The target is a cupin domain-containing protein from Gammaproteobacteria.

Target sequence: RHAQAHPSQVVHERDHVGEQPGPHGGAGPTTAYPFFADAPALKFVLRKRVLHKGAGIGLHLHDKDEIYYIVSGRGLYALDGKQYNVAAGDALLTRPGSTHALQQTGEEPLVLLLAYTASK

Starting binder sequence: SKKLRKKVEKNLKKIRKRFEKLMKKVKSKKKKKKARKKFKEFEEKSLKNVSEKIIERLERLIGTLDWLLQSKNPEKAASQLIGILEELNKMLSR

Predicted starting complex, target first:
């Protein structure tokens, strides 16, 4: 098979990990896995994020569709001012123009995948 | 439409009331000035871009402001609102 200018790849999350504060003014600490962040022309973003005890993603607005999928743990999710308890297996859709925030709750870290369309 | 414009104006009035409530809790003069500038821009752009989509965004922002008004940290809430208004203003850009 001939190599492409933008090759297909496999990555291991242990090689794509960083410690970060809570995004959007949220409480930290968090662990982020920004898969394929440097891949050229990629149309989607996929990230894993761990919200450690007490951490959160602060309230913010997106101009794109964004999906969170809760892998494990529990949280309190705010969407347009309404609150939801979320747990493993929950999928959360934020449309452009909505605001959302996610606060880790419970004893275990809150682990999520998030996806949205890449920048214009 | 005249009906859509009336609804936009009504919702902006509700939003302004909540915005001013939050500003009363904020001590930083710099944050207040920035927030008011972004809010004025948002009001102007919303009235220029009357549509069902704008009405939906205004209704969501009412809920968001009610959430922000519950915050134990008004300075942080103001910073979050500034960011939200910046994004909304970009979405409404000419």
């Amino acid at each position: 098979r001939h190599a492409q200018a933008h090759p297909s790849q496999v990555v291991h999350e242990r090689d794509h990990v960083g410690e970060q504060p809570g995004p959007h003014g949220g409480a930290g600490p968090t662990t982020a896995y920004p898969f394929f962040a440097d891949a050229p022309a990629l149309k989607f973003v996929l990230r894993k994020r761990v919200l450690h005890k007490g951490a959160g993603i602060g309230l913010h607005l997106h101009d794109k569709d964004e999906i969170y999928y809760i892998v494990s743990g529990r949280g309190l999710y705010a969407l347009d001012g309404k609150q939801y308890n979320v747990a493993a297996g929950d999928a959360l859709l934020t449309r452009p123009g909505s605001t959302h925030a996610l606060q880790q709750t419970g004893e275990e870290p809150l682990v999520l995948l998030l996806a949205y369309t890449a920048s214009k | 439409s005249k009906k859509l414009r009336k609804k936009v104006e009504k919702n902006l009035k509700k939003i302004r009331k909540r915005f001013e409530k939050l500003m009363k809790k904020v001590k930083s003069k710099k944050k207040k000035k920035k927030a008011r500038k972004k809010f004025k821009e948002f009001e102007e752009k919303s009235l220029k871009n009357v549509s069902e989509k704008i009405i939906e965004r205004l209704e969501r922002l009412i809920g968001t402001l009610d959430w922000l008004l519950q915050s134990k940290n008004p300075e942080k809430a103001a910073s979050q609102l500034i960011g939200i208004l910046e994004e909304l203003n970009k979405m409404l850009s000419r």

All structures, and all judgments of whether a mutation helps, harms or preserves binding, are computed rather than measured.

## Step 1: R57I/R60M/E87N

The binder bearing R57I/R60M/E87N is predicted to fall far short of the parent (the best design so far, here the starting binder). In the parent, Arg60 lies against target Asp80 and hydrogen-bonds to the backbone of target Pro96. Binder Glu87 rests on target Leu61, while Arg57 makes no lasting contact. The variant cannot be placed reliably on the target, so no single mutation can be blamed.

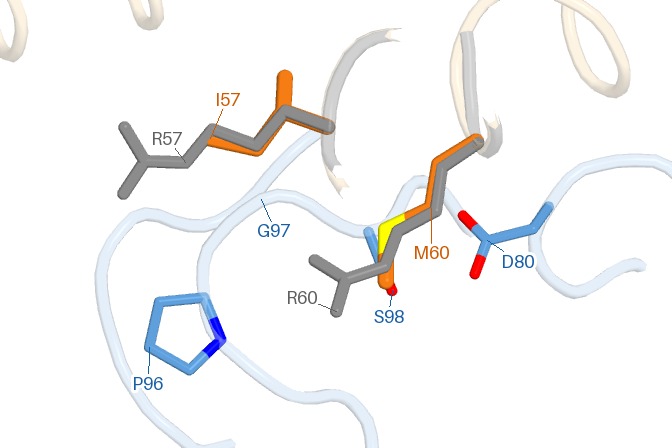
R60M and R57I laid onto the parent's pose near target Asp80, Pro96, Gly97 and Ser98, with old side chains gray, new ones orange and target residues blue. Each close-up shows one of several predicted models, with close polar atoms joined by dashes; the discussion ignores those that don't recur across predictions.

## Step 2: R60F/T64K

The R60F/T64K variant's predicted affinity is far below the parent's. Binder Thr64 nestles against target Thr99 and hydrogen-bonds to it, a close pairing that a long, charged lysine may be unable to reproduce. Phe60 also gives up the arginine's hydrogen bonding. With no dependable model of the complex, these explanations remain tentative.

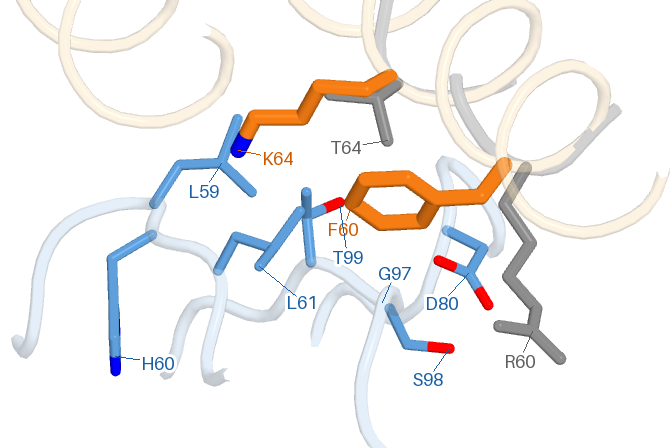
R60F and T64K laid onto the parent's pose near target Leu59, Asp80 and Thr99.

## Step 3: I55E/G63N

The I55E/G63N variant's affinity is estimated to be close to the parent's. Binder position 55 stays off the target, and Asn63, like the glycine, only grazes target Asp80 and Gly81. Elsewhere, binder Gln80 gains contact with target Leu59 and binder Met91 loses target Gly97. Both mutated sites appear peripheral, and neither mutation is kept.

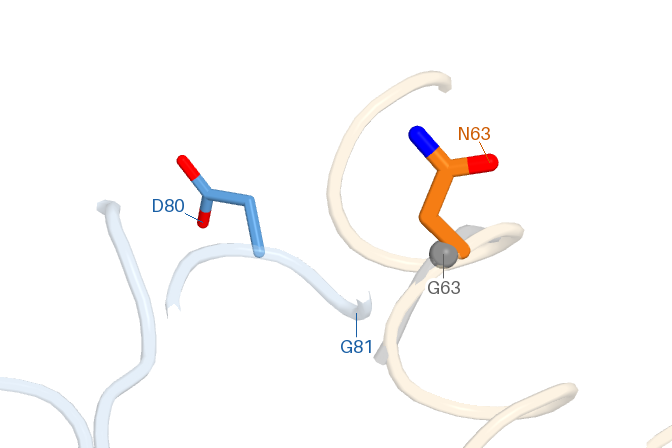
G63N beside target Asp80 and Gly81.

## Step 4: G63L/L68F/I84M

In the G63L/L68F/I84M variant, the modelled interaction is greatly weakened. The parent's Leu68 touches target Leu59, and its Ile84 sits among target Leu59, His60, Leu61 and Thr99. Reshaping both side chains may spoil this largely hydrophobic cluster, but the variant has no trustworthy pose in which to check.

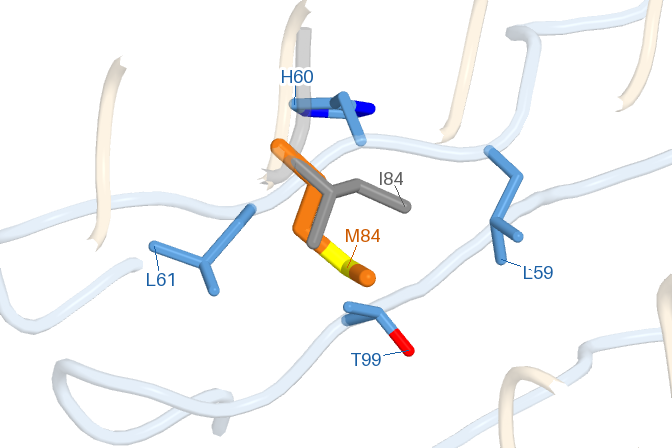
I84M laid onto the parent's pose among target Leu59, His60, Leu61 and Thr99.

## Step 5: R60L

Of the parent and the R60L variant, neither is predicted to be the better binder. Leu60 still lies against target Asp80 but cannot hydrogen-bond to the Pro96 backbone, while binder Trp67 gains contact with target Gly81. That hydrogen bond therefore seems dispensable in this parent. Arg60 is retained.

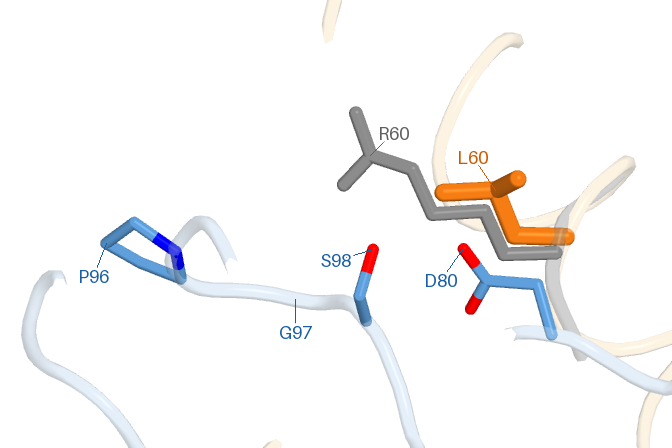
R60L near target Asp80, Pro96, Gly97 and Ser98.

## Step 6: E56T/E87V

The binder bearing E56T/E87V is predicted to outperform the parent. Glu87 in helix 4 touched target Leu61 but held its negative charge close to target Asp63. Val87 contacts both residues and carries no charge, so relief of repulsion is a plausible cause. Binder position 56 is off the interface before and after, though its contribution cannot be separated. The variant becomes the parent.

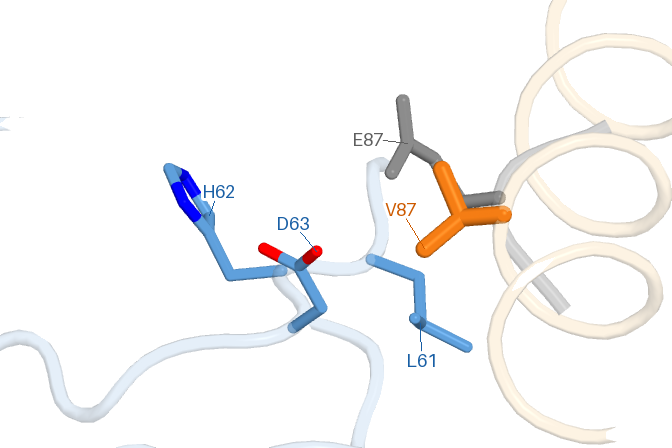
E87V beside target Leu61, His62 and Asp63.

## Step 7: I84M

On its own, I84M seemingly leaves the predicted affinity far lower than the parent's. Binder Met84 still reaches target Leu59, Leu61 and Thr99 but loses His60. Since methionine is also hydrophobic, shape probably matters here, with the compact, β-branched isoleucine filling the site better than a flexible, unbranched chain. This mutation could also have sufficed for the loss in step 4.

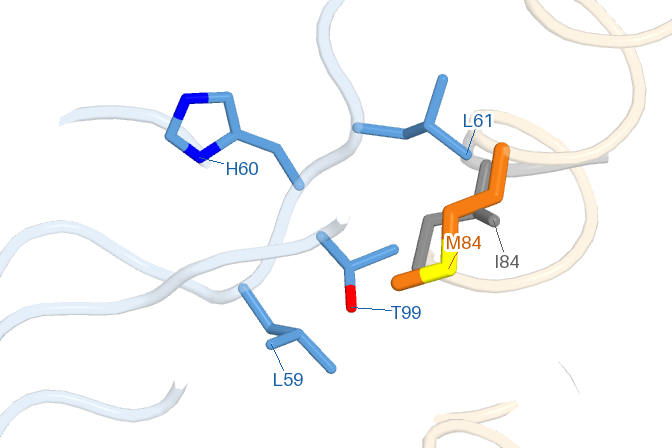
I84M among target Leu59, His60, Leu61 and Thr99.

## Step 8: T64Q/L68D

The T64Q/L68D variant's affinity is estimated to be far lower than the parent's, and its position on the target is uncertain. Asp68 would put a charge where the binder's leucine met hydrophobic target Leu59. Gln64 can hydrogen-bond but may be too long to pair with target Thr99 as threonine does. Either could account for the result.

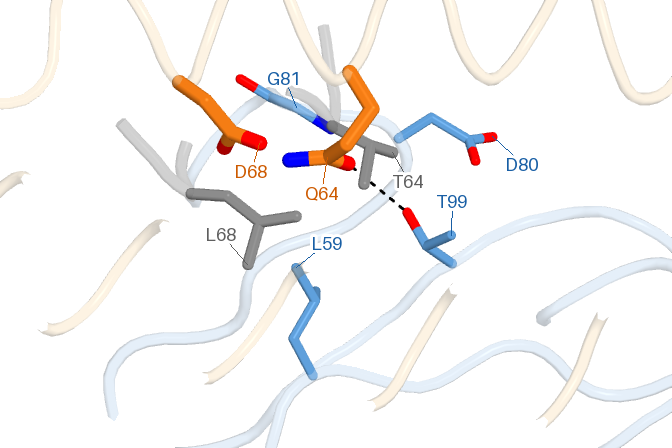
T64Q and L68D laid onto the parent's pose near target Leu59, Asp80, Gly81 and Thr99.

## Step 9: R57W

In the R57W variant, the computed interaction is strengthened. Arg57 in helix 3 had no persistent partner, whereas Trp57 lies against target Gly97, where the lack of a side chain can let a flat ring approach the backbone. Binder Arg60, about a turn away, now touches and hydrogen-bonds to target Ser98. The benefit may come from both the ring and its neighbour's new contacts. Trp57 is carried forward.

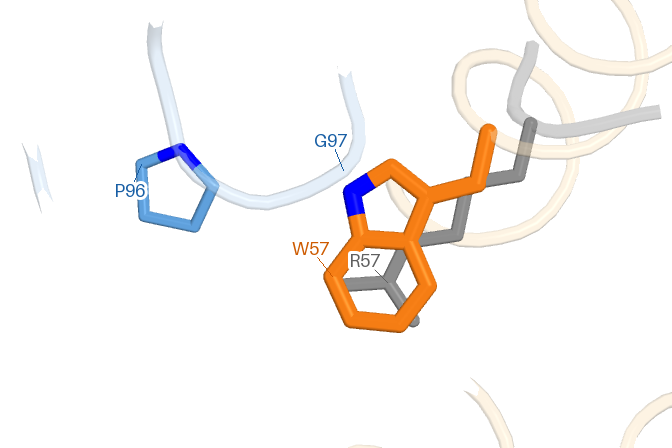
R57W beside target Pro96 and Gly97.

## Step 10: W57L/R60S

Of the parent and the W57L/R60S variant, the parent is predicted to be by far the better binder. Leu57 still touches target Gly97, though with a smaller side chain. Ser60 hydrogen-bonds to target Asp80 and the Gly97 backbone, but lacks the salt bridge to Asp80 and the contacts with Ser98 that Arg60 makes in this parent. The new hydrogen bonds apparently do not compensate for shrinking both binder residues.

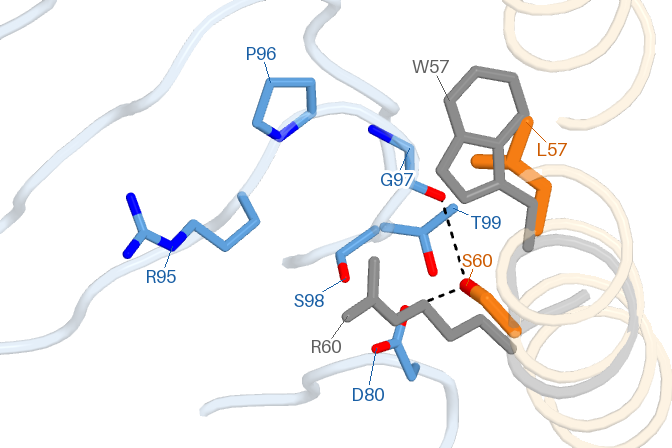
R60S and W57L near target Asp80, Pro96, Gly97 and Ser98.

## Step 11: I84L/V87F

The binder bearing I84L/V87F is predicted to underperform the parent by a wide margin. Leu84 keeps target His60 and Thr99 but loses Leu59 and Leu61. Phe87 spreads across target Leu61, His62 and Asp63, while binder Met91 loses target Pro96. The bulky ring may hold helix 4 away from the surface, or leucine may fit poorly, and the two effects cannot be separated.

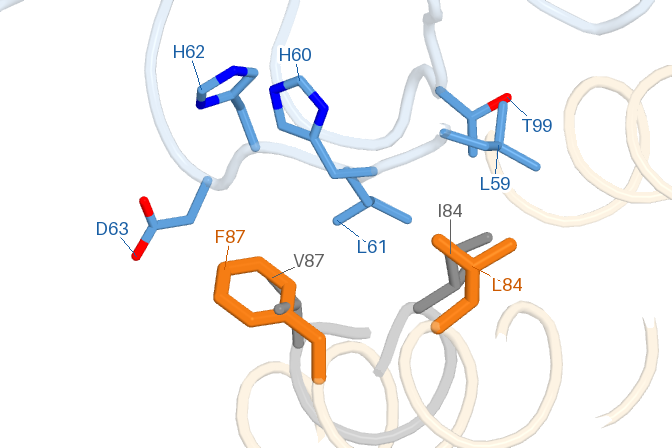
I84L and V87F along target Leu59 to Asp63, with Thr99 nearby.

## Step 12: W57Q/G63H

The W57Q/G63H variant's affinity appears, by prediction, to be lower than the parent's. Gln57 stays against target Gly97 and adds a hydrogen bond to its backbone, but binder Arg60 loses its hold on target Ser98. Binder His63 only brushes target Asp80 and Gly81. The Ser98 contacts arrived with Trp57 and leave with it here, suggesting that the ring helps position Arg60, although His63 is not ruled out.

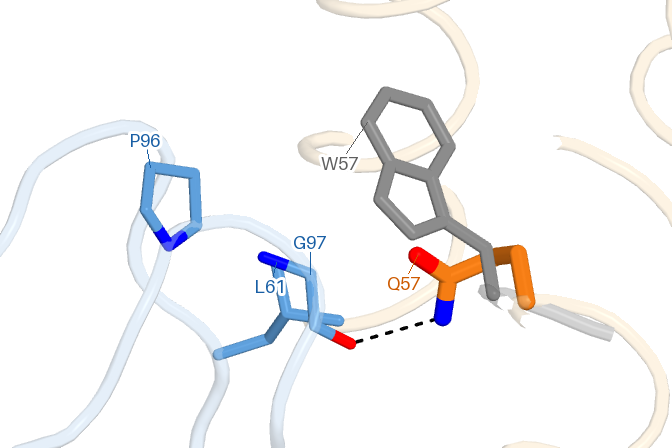
W57Q near target Leu61, Pro96 and Gly97.

## Step 13: I84N/R94Q

The I84N/R94Q variant's affinity is estimated to be far below the parent's. Asn84 hydrogen-bonds to target Thr99 and the Leu61 backbone but no longer touches Leu59 or His60, and binder Thr64 loses its own hydrogen bond to Thr99. At the binder's C-terminus, Gln94 abandons the salt bridge that Arg94 makes with target Asp63. The added polar contacts seem a poor exchange for these losses.

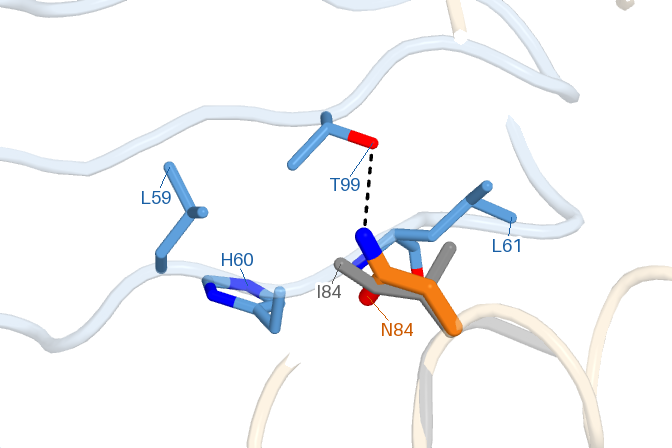
I84N among target Leu59, His60, Leu61 and Thr99.

## Step 14: R60K/T64A/W67S

In the R60K/T64A/W67S variant, the predicted interaction is weakened. Lys60 preserves the salt bridge to target Asp80 and the hydrogen bond to Ser98, though it lies less closely against the latter. Ala64 touches target Thr99 but cannot hydrogen-bond to it. Ser67 scarcely reaches target Leu59 and Gly81, which the tryptophan covered along with Ala78. A new hydrogen bond from binder Gln80 to the backbone of target His24 does not appear to offset the trimming of helix 3.

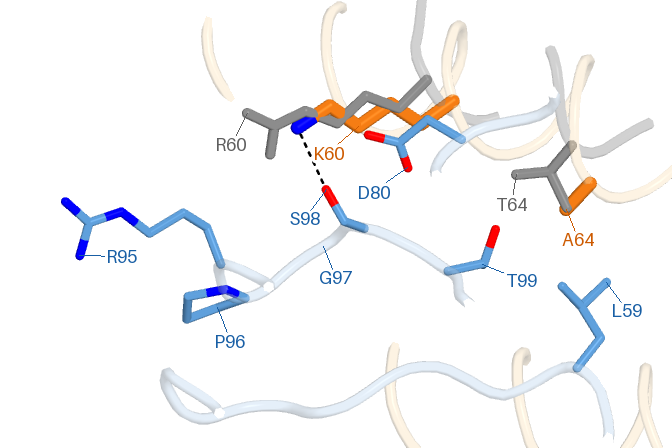
R60K and T64A near target Asp80, Ser98 and Thr99.

## Step 15: E20D

Between the parent and the E20D variant, the prediction favors neither. Binder position 20 lies in helix 1, away from the target, and the shorter aspartate keeps the same charge. The parent is unchanged.

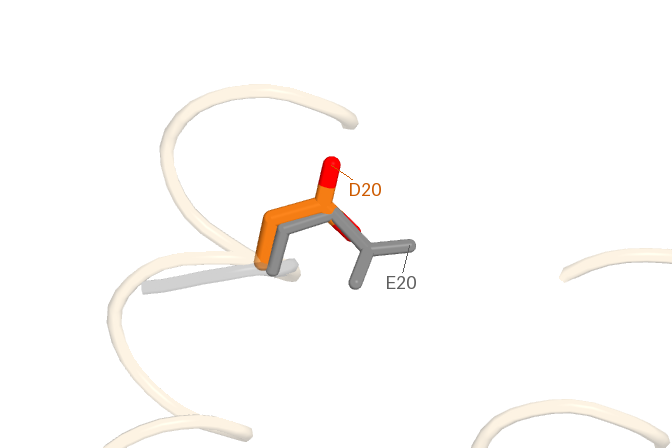
E20D, with no target residue close enough to be drawn.

## Step 16: K25L/K48E/W67Y

The binder bearing K25L/K48E/W67Y is predicted to outperform the parent. Tyr67 keeps the tryptophan's contacts with target Leu59, Ala78 and Gly81 and also reaches Gln83, which Trp67 touched in the starting design but not in this parent. A smaller ring with a polar tip may suit this partly polar patch. Binder positions 25 and 48, in helices 1 and 2, stay off the target but could act through the fold or overall charge, so tyrosine cannot take sole credit. All three mutations are kept.

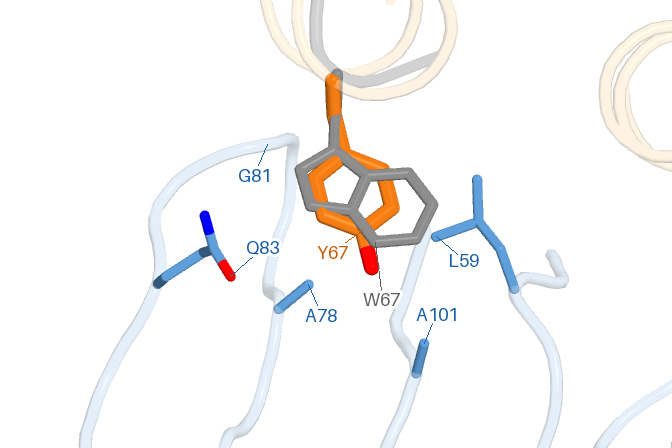
W67Y beside target Leu59, Ala78, Gly81, Gln83 and Ala101.

## Step 17: W57Y/Y67W/I84L

The W57Y/Y67W/I84L variant seemingly has a lower computed affinity than the parent. Tyr57 keeps target Gly97 and adds Pro96, but Trp67 loses target Gln83, and Leu84 loses target Leu59, as it did in step 11. The two lost contacts may outweigh the gain, though none of the mutations is isolated.

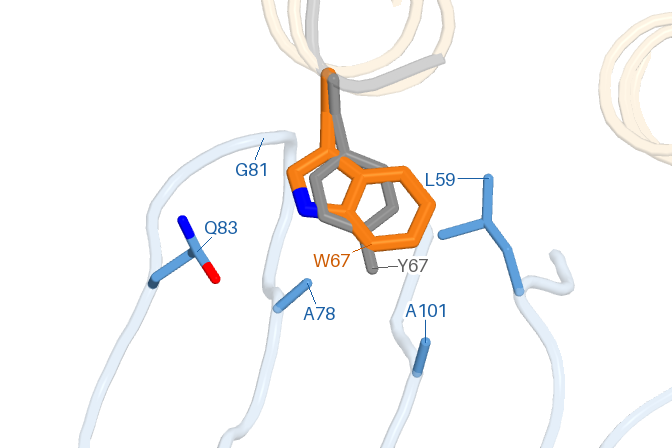
Y67W beside target Leu59, Ala78, Gly81, Gln83 and Ala101.

## Step 18: F19V

The F19V variant's affinity is estimated to be close to the parent's. Neither side chain engages the target from this site in the binder's helix 1, which probably explains the tolerance. The mutation is not kept.

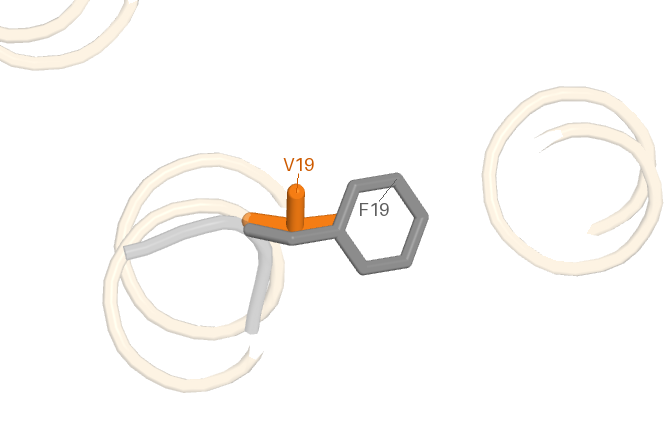
F19V, with no target residue close enough to be drawn.

## What the predictions favor

The best design is that of step 16, carrying K25L/K48E/E56T/R57W/W67Y/E87V. It is predicted to bind far better than the starting design, and its interface is modelled with confidence.

Final binder sequence: SKKLRKKVEKNLKKIRKRFEKLMKLVKSKKKKKKARKKFKEFEEKSLENVSEKIITWLERLIGTLDYLLQSKNPEKAASQLIGILEVLNKMLSR

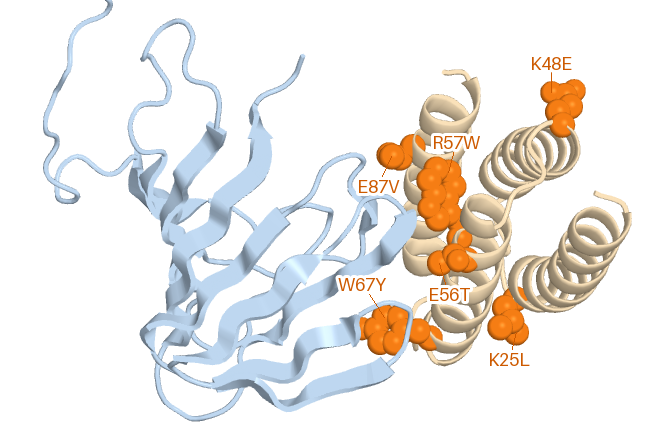
The final complex, with the target pale blue, the binder pale orange and side chains that differ from the start as orange spheres.

The predictions favor a hydrophobic centre built from binder helices 3 and 4. Ile84 fits among target Leu59, His60, Leu61 and Thr99, flanked by Leu68 on target Leu59 and by Val87 and Leu88 on target Leu61. Every replacement of Ile84 comes with weaker predicted binding, although only methionine is tested alone. The binder's Thr64 supplies a short hydrogen-bonding partner for target Thr99.

Around this centre, the models favor aromatic rings: tryptophan at binder position 57 against target Gly97, and tyrosine at 67 across target Leu59, Ala78, Gly81 and Gln83. The target's Asp80 and Asp63 pair with binder Arg60 and Arg94, respectively, though leucine is tolerated at 60 before Trp57 is present. Binder Met91 against target Asp63 and Pro96, and Lys76 bonded to the backbone of target Gly25, complete the interface.

The predictions argue against negative charge near target Asp63 or Leu59, a bulky ring at binder position 87, long side chains at 64, and trading close-fitting or aromatic residues for smaller polar ones, even when these add hydrogen bonds. Most of these cautions rest on combined mutations and remain inferences.